# Shaping a minibinder for D-aminoacyl-tRNA deacylase

An exposed β-strand edge offers backbone hydrogen bonds, but water already satisfies them. A binder has to replace that water while also fitting the mix of greasy and polar side chains nearby. That was the problem posed by this site on bacterial D-aminoacyl-tRNA deacylase, approached here with a 70-residue minibinder. Every structure and outcome below was computed, and none rests on a binding measurement.

Target sequence: MRAVVQRVKTASVRVDGREISRIDAGLCCLIGIEAGDSWSDIDHIARRICGLRIFDDEHGVMNLDVGQAQGEILLISQFTLLGDARRGKRPSYSAAEQPGKASELFSQMVERVASLHDGKVATGQFQAEMDVHIVNHGPVTILLDSRKLF

Starting binder: GDTDIELDLDDADFDGAVLILRAAALASGAEQTIHIPAPPRNDDEEVRFEIEQRDGDNRLRITIPFGRRR

Backbone model:
């Protein structure tokens, strides 16, 4: 499982020109679900999202996690994080999990993050074409990969 | 003004797609729109991941094509 975690001042999701979800200050997380992902991958990524110390404390040092900063979390499933450019000019997405199973695993990811985080947890719409609007805070961008962290 | 960039990334040293998103320009403090395409119906279908950044009247758009070009 792969994730791109962005620290934001605000983020929202639009589908067909309509805003379907929104967060204020916090984390916008793009989640790529790979074939063979399981609960251990979900738990690993969820704990990393909630535990990253990328919010400033009272001294201006990145020392707080999103819960300590009273931030919100937006979770968005995105298959293009799984593109592979190693053998061609254009990335392929063949490592992505099948849609039905990916939907189930994404729901478990959302539940796990919500169990670890006391603040708002919002989502996009699974398998929809989406526009995600972000005001970056920083920027601070963290890349997570559960399979490289044995 | 407006600027459009299409990236054709080659990654010999990474384990998959994550570096593609790392290579997208993540500008400081700017507004961004990330266009997430619907999943393709098969591996041959081309889809495009797009990031747009705005700073006043200036727009930077980065497009990352996935799959086979028609």

In the starting model, the binder's second strand paired with the target strand running from M130 to N136. The binder's first helix lay against target V4, L81 and L143, and a proline-rich loop covered target F79. Each variant was compared with the current lead, meaning the best design up to that point.

## F66N

The F66N variant ranked worse than the starting design. Binder F66, in the fourth strand, had rested against target T80, G83, P91 and Y93, whereas the asparagine version could not be placed reliably on the target. A small polar amide probably could not replace the broad surface that an aromatic ring offers to proline and tyrosine.

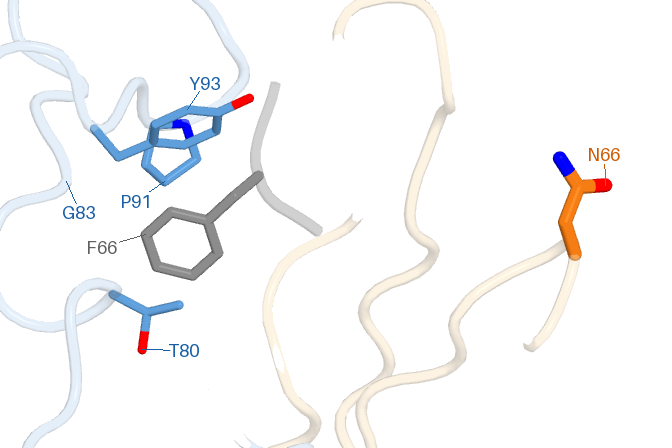
F66N laid onto the earlier pose, with the old side chain in gray, the new one in orange, and target T80, G83, P91 and Y93 in blue. These views use one predicted model apiece and draw its polar contacts as dashes; the text follows the consensus of the predictions, so the two can differ.

## D10P

D10P also ranked worse. Binder D10 sat in a loop and only grazed target G88, yet the variant had no dependable binding pose. So faint a contact does not explain the result. Proline restricts the backbone and removes its amide hydrogen, so a change in loop shape is one possible cause.

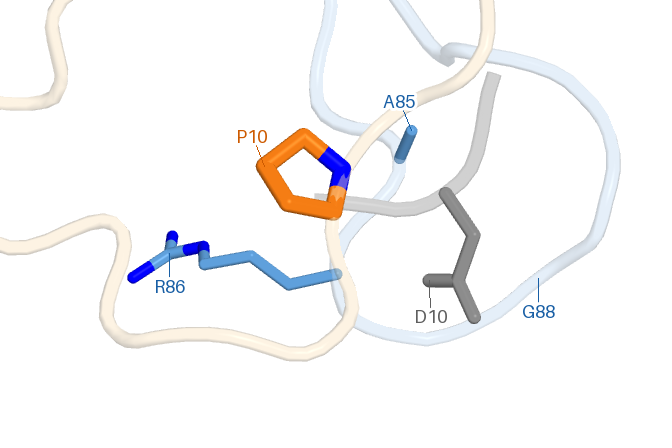
D10P superposed on the earlier pose, near target A85, R86 and G88.

## A30G

With A30G, the design ranked worse. Binder A30, in the loop leading into the second strand, had shared a backbone hydrogen bond with target N136; after the swap, the binder's placement became uncertain. Glycine can form the same bond, but its extra flexibility may have made this stretch harder to hold in position.

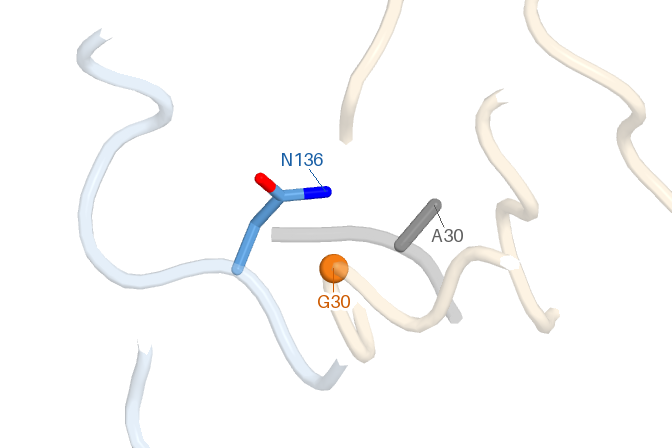
A30G beside target N136.

## I34R

I34R ranked far worse. Binder I34 lay in the middle of the paired strand, bonding through its backbone to target V132 and pressing its side chain against target I134. No convincing complex emerged with arginine. The likely reason is that a charged group pays heavily for leaving water to sit among hydrocarbon side chains.

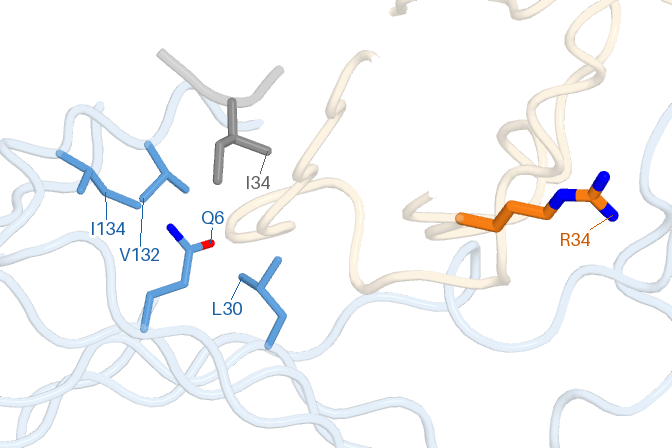
I34R laid onto the earlier pose, among target Q6, L30, V132 and I134.

## P37I

The P37I swap ranked worse, leaving the starting design as the current lead. Binder P37, just past the second strand, had nestled against target F79 and T80, and the isoleucine variant found no well-defined pose. Since both residues are nonpolar, proline's compact ring or its hold on the backbone probably mattered more than greasiness.

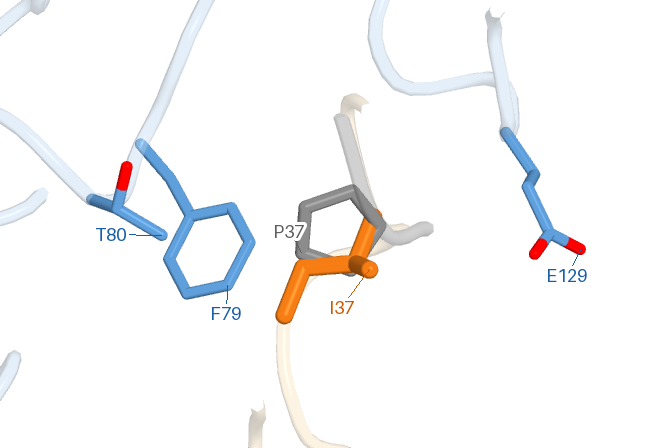
P37I with target F79, T80 and E129.

## Q32T

Q32T ranked better and became the current lead. Binder Q32, in the second strand, had hydrogen-bonded to target Q6. Threonine bonded to target N136 instead and preserved the backbone pairing with target I134. Next door, binder E31 gained a hydrogen bond to target H133.

Threonine branches close to the backbone and favors extended conformations, so it may have steadied the strand while supplying a hydroxyl at a useful distance.

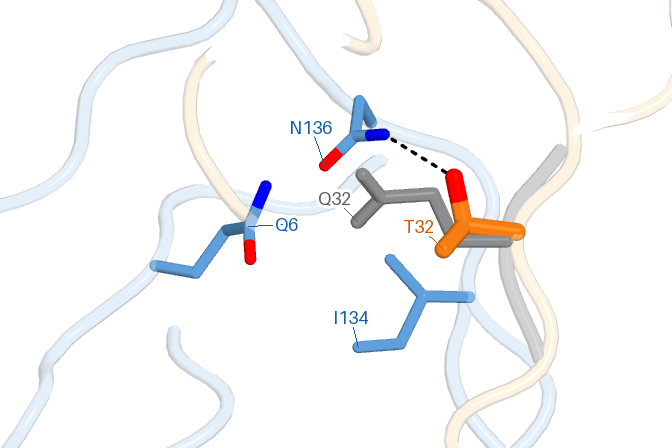
Q32T with target Q6, I134 and N136.

## A30S

Added to the Q32T design, A30S left the ranking about the same and was not kept. Serine retained alanine's backbone pairing with target N136 and made a further backbone hydrogen bond to that residue. An extra bond can be worth little when it merely replaces one to water, which may have been the case here.

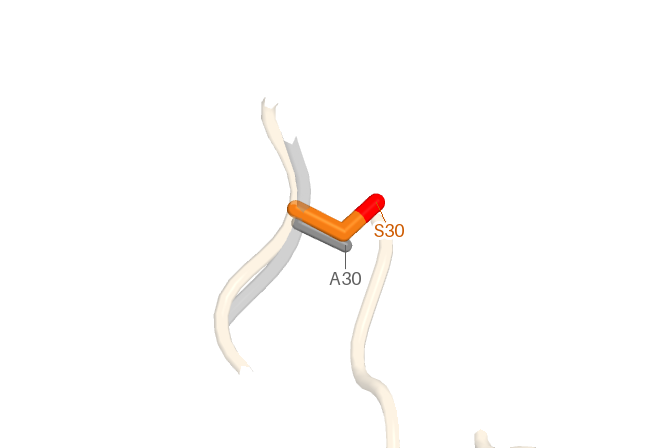
A30S, with no target residue near enough to be drawn.

## A24L

The A24L variant ranked better and was carried forward. In the first helix, binder A24 had scarcely reached target Q6 and T141, while leucine packed against Q6. Elsewhere, binder D15, A17 and V18 gained contact with target F150, and target R90 lost both its salt bridge to binder E46 and its packing with binder P65.

The larger side chain plausibly filled spare room and adjusted how the helix sat, so the benefit need not have been purely local.

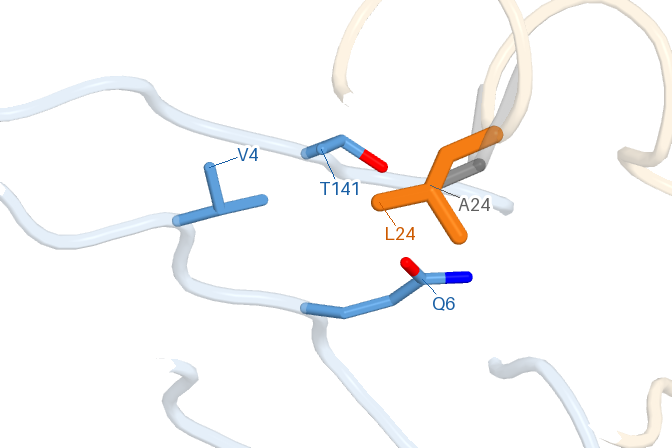
A24L facing target V4, Q6 and T141.

## A30R

A30R ranked level with the current lead, which stayed in place. Arginine made the same backbone hydrogen bond to target N136 as alanine had. With serine and arginine tolerated and glycine disfavored, this loop position seemed to depend more on backbone behavior than on a particular side chain.

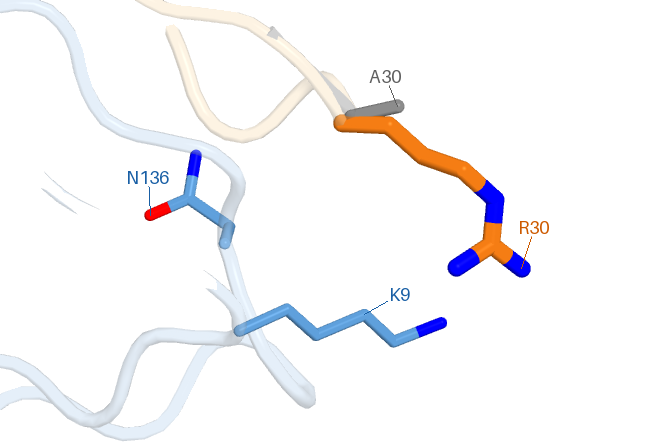
A30R near target K9 and N136.

## G29S

G29S made no appreciable difference to the ranking and was set aside. Both glycine and serine at this binder loop position bonded to target N136 through the backbone. The loop apparently had room for a small side chain but gained nothing from it.

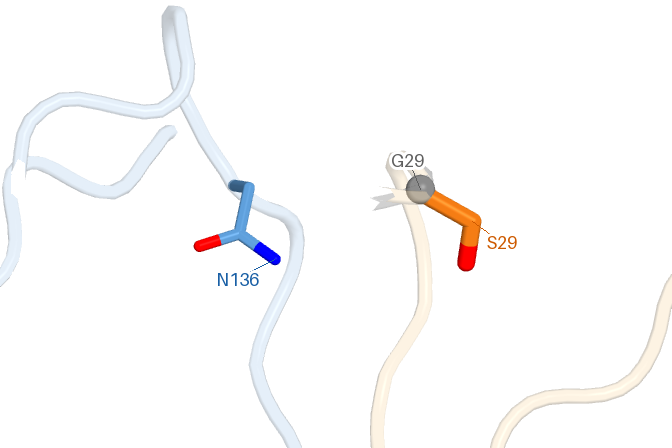
G29S next to target N136.

## F49L

The ranking held steady with F49L, so phenylalanine stayed. Binder F49, in the third strand, had leaned on target Q78, whereas leucine only brushed Q78 and T80. Binder E46 and P65 recovered their contacts with target R90, and binder D10 gained a backbone bond to target K89. Meanwhile, binder V18 lost target F150, and binder G67 lost a hydrogen bond to target Y93. These gains and losses may have roughly cancelled.

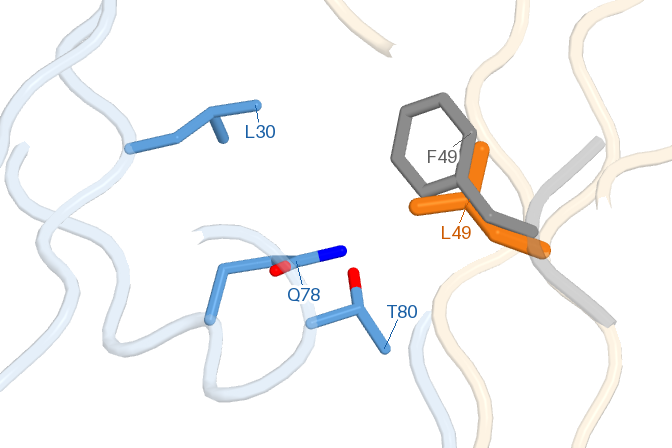
F49L with target L30, Q78 and T80.

## L24Q

L24Q ranked far worse than the current lead. Binder L24 had packed against target Q6, and with glutamine the complex could no longer be modelled with confidence. Two glutamines can hydrogen-bond in principle, but the comparison of alanine, leucine and glutamine suggests that this helix position favored nonpolar bulk. A polar neighbor on the target does not necessarily call for a polar partner.

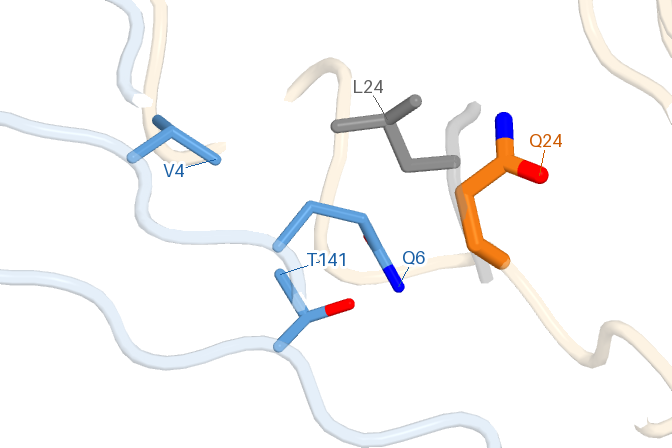
L24Q facing target V4, Q6 and T141.

## F14L

F14L ranked about the same and was not adopted. Binder F14, in the loop before the first helix, had made a backbone hydrogen bond with target A85, while leucine only skimmed target D84 and A85. Neither the ring nor that bond appeared essential.

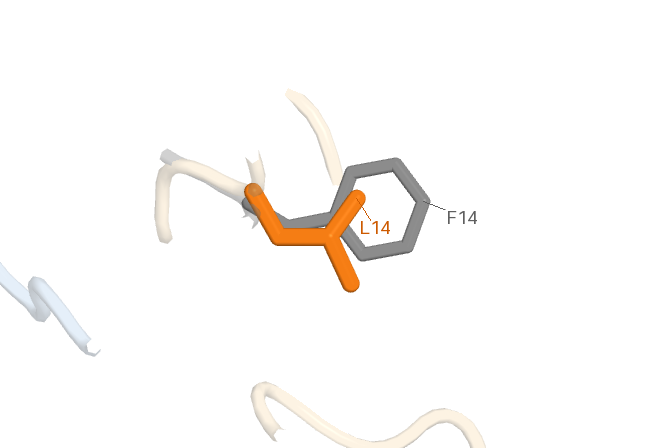
F14L, with no target residue close enough to appear.

## A38Y

The design ranked far worse with A38Y. Binder A38 sat between two loop prolines and lay against target E129; the tyrosine variant yielded no trustworthy pose. A stiff loop has little freedom to make room for a large ring, so crowding is a reasonable explanation.

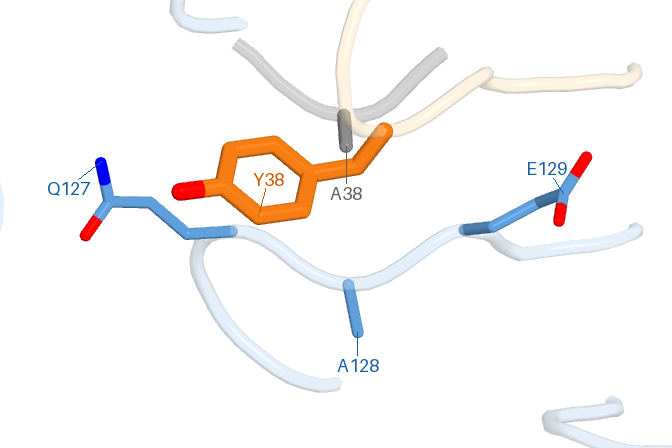
A38Y beside target Q127, A128 and E129.

## R69H

R69H brought no real change in rank, and arginine remained. This position near the binder's C-terminus had no persistent target contact in either the current lead or the variant. Binder D15 and V18 lost their packing against target F150 without evident cost, suggesting that those contacts carried little weight.

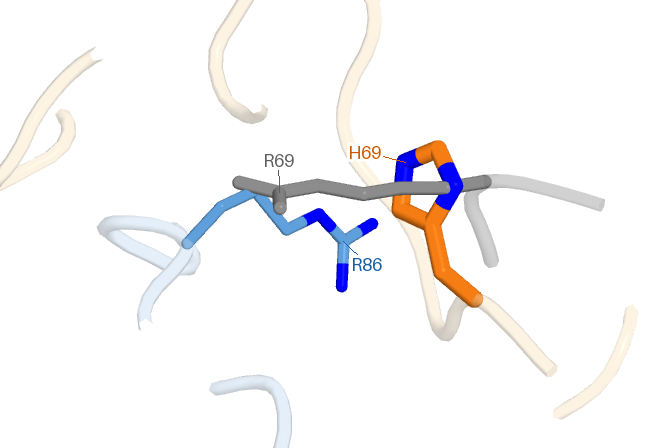
R69H near target R86, with the old binder laid onto the new pose.

## I36L

I36L ranked better, joining Q32T and A24L in the current lead. Binder I36, at the end of the second strand, had touched target Q78 and M130. Leucine kept those contacts and the backbone bond to M130, and also reached target L30, I76 and V132. Binder P37 gained packing against target T80, although binder F49 lost target Q78 and binder G67 lost its bond to target Y93.

Leucine and isoleucine have the same atoms, but leucine branches farther from the backbone. That shape probably fitted deeper into this largely hydrophobic pocket.

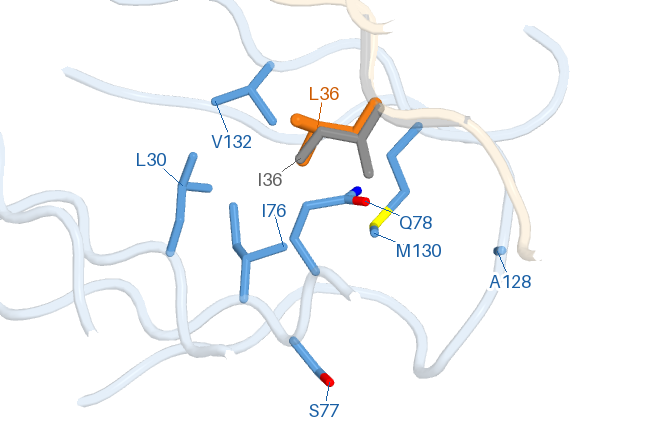
I36L among target L30, I76, Q78, M130 and V132.

## F14V/L21A/A30R

The triple swap F14V/L21A/A30R ranked better, and all three changes were kept. Binder F14 had lightly touched the target from G83 to R86, and valine grazed only A85. In the helix, binder L21 had rested on target T141 and L143, whereas alanine met target V4. Binder R30 preserved the backbone bond to target N136 and added packing against target V135, despite approaching the like charge of target K9. Binder A17 also gained contact with target R2.

A smaller residue may have let the helix settle differently, and arginine's hydrocarbon stem may have added useful surface. No single swap can take the credit, however, and A30R alone had been neutral in an earlier lead.

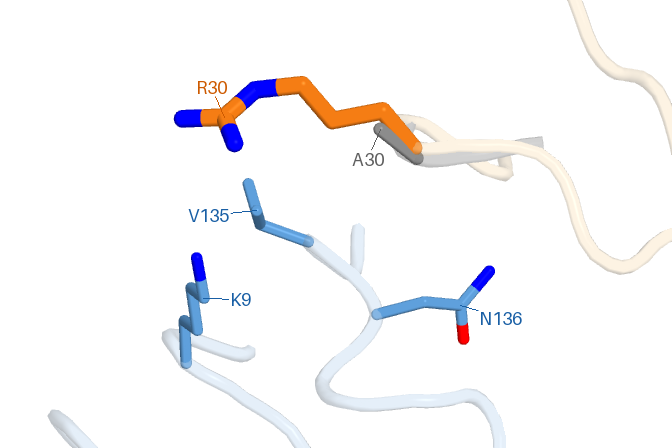
A30R with target K9, V135 and N136.

## I34L

I34L ranked on a par with the current lead and was not retained. Leucine kept the backbone bond to target V132 and the packing against target I134, and added side-chain contact with V132. Binder F49 regained target Q78, but binder L36 lost target L30 and I76, and binder T32 stopped packing against target I134. Position 34 thus accepted either aliphatic residue, with leucine's local gain perhaps offset along the strand.

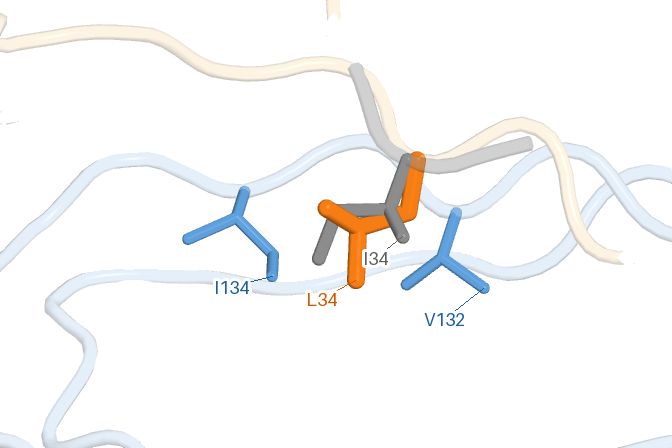
I34L against target V132 and I134.

## The final design

The best design overall carried F14V/L21A/A24L/A30R/Q32T/I36L. It ranked far better than the start, and its interface was predicted with confidence.

Final binder: GDTDIELDLDDADVDGAVLIARALALASGRETTIHLPAPPRNDDEEVRFEIEQRDGDNRLRITIPFGRRR

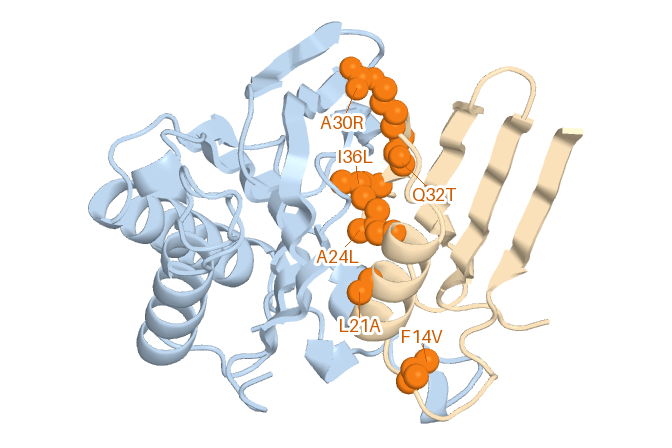
The whole final complex, with the target in pale blue, the binder in pale orange, and side chains that differ from the start as orange spheres.

## What this target wants from a binder

The predictions favored a binder strand whose backbone paired with target N136, I134, V132 and M130 through binder positions 30, 32, 34 and 36. Position 30 accepted alanine, serine or arginine. Position 32 did better with threonine than glutamine, position 34 suited isoleucine or leucine, and position 36 preferred leucine, which reached the pocket lined by target L30, I76 and V132.

Around that strand, the models favored mostly nonpolar packing. Binder A17, I20 and A21 together covered target V4 and L81, with binder D15 forming a salt bridge to target R2 nearby. Leucine was the best residue tried at binder position 24, although its contact with target Q6 was not among those of the final model. Binder P37, P39 and P40 lay over target F79, the small A38 fitted against target A128 and E129, and the aromatic F66 covered target T80 and G83.

The swaps to avoid, by these predictions, were those that put charge at binder position 34, a polar amide at 24 or 66, or a bulky ring at 38. Changes to loop backbone freedom also fared poorly: glycine at 30, proline at 10, and replacement of the proline at 37. Single swaps at 14, 29, 49 and 69 made little difference.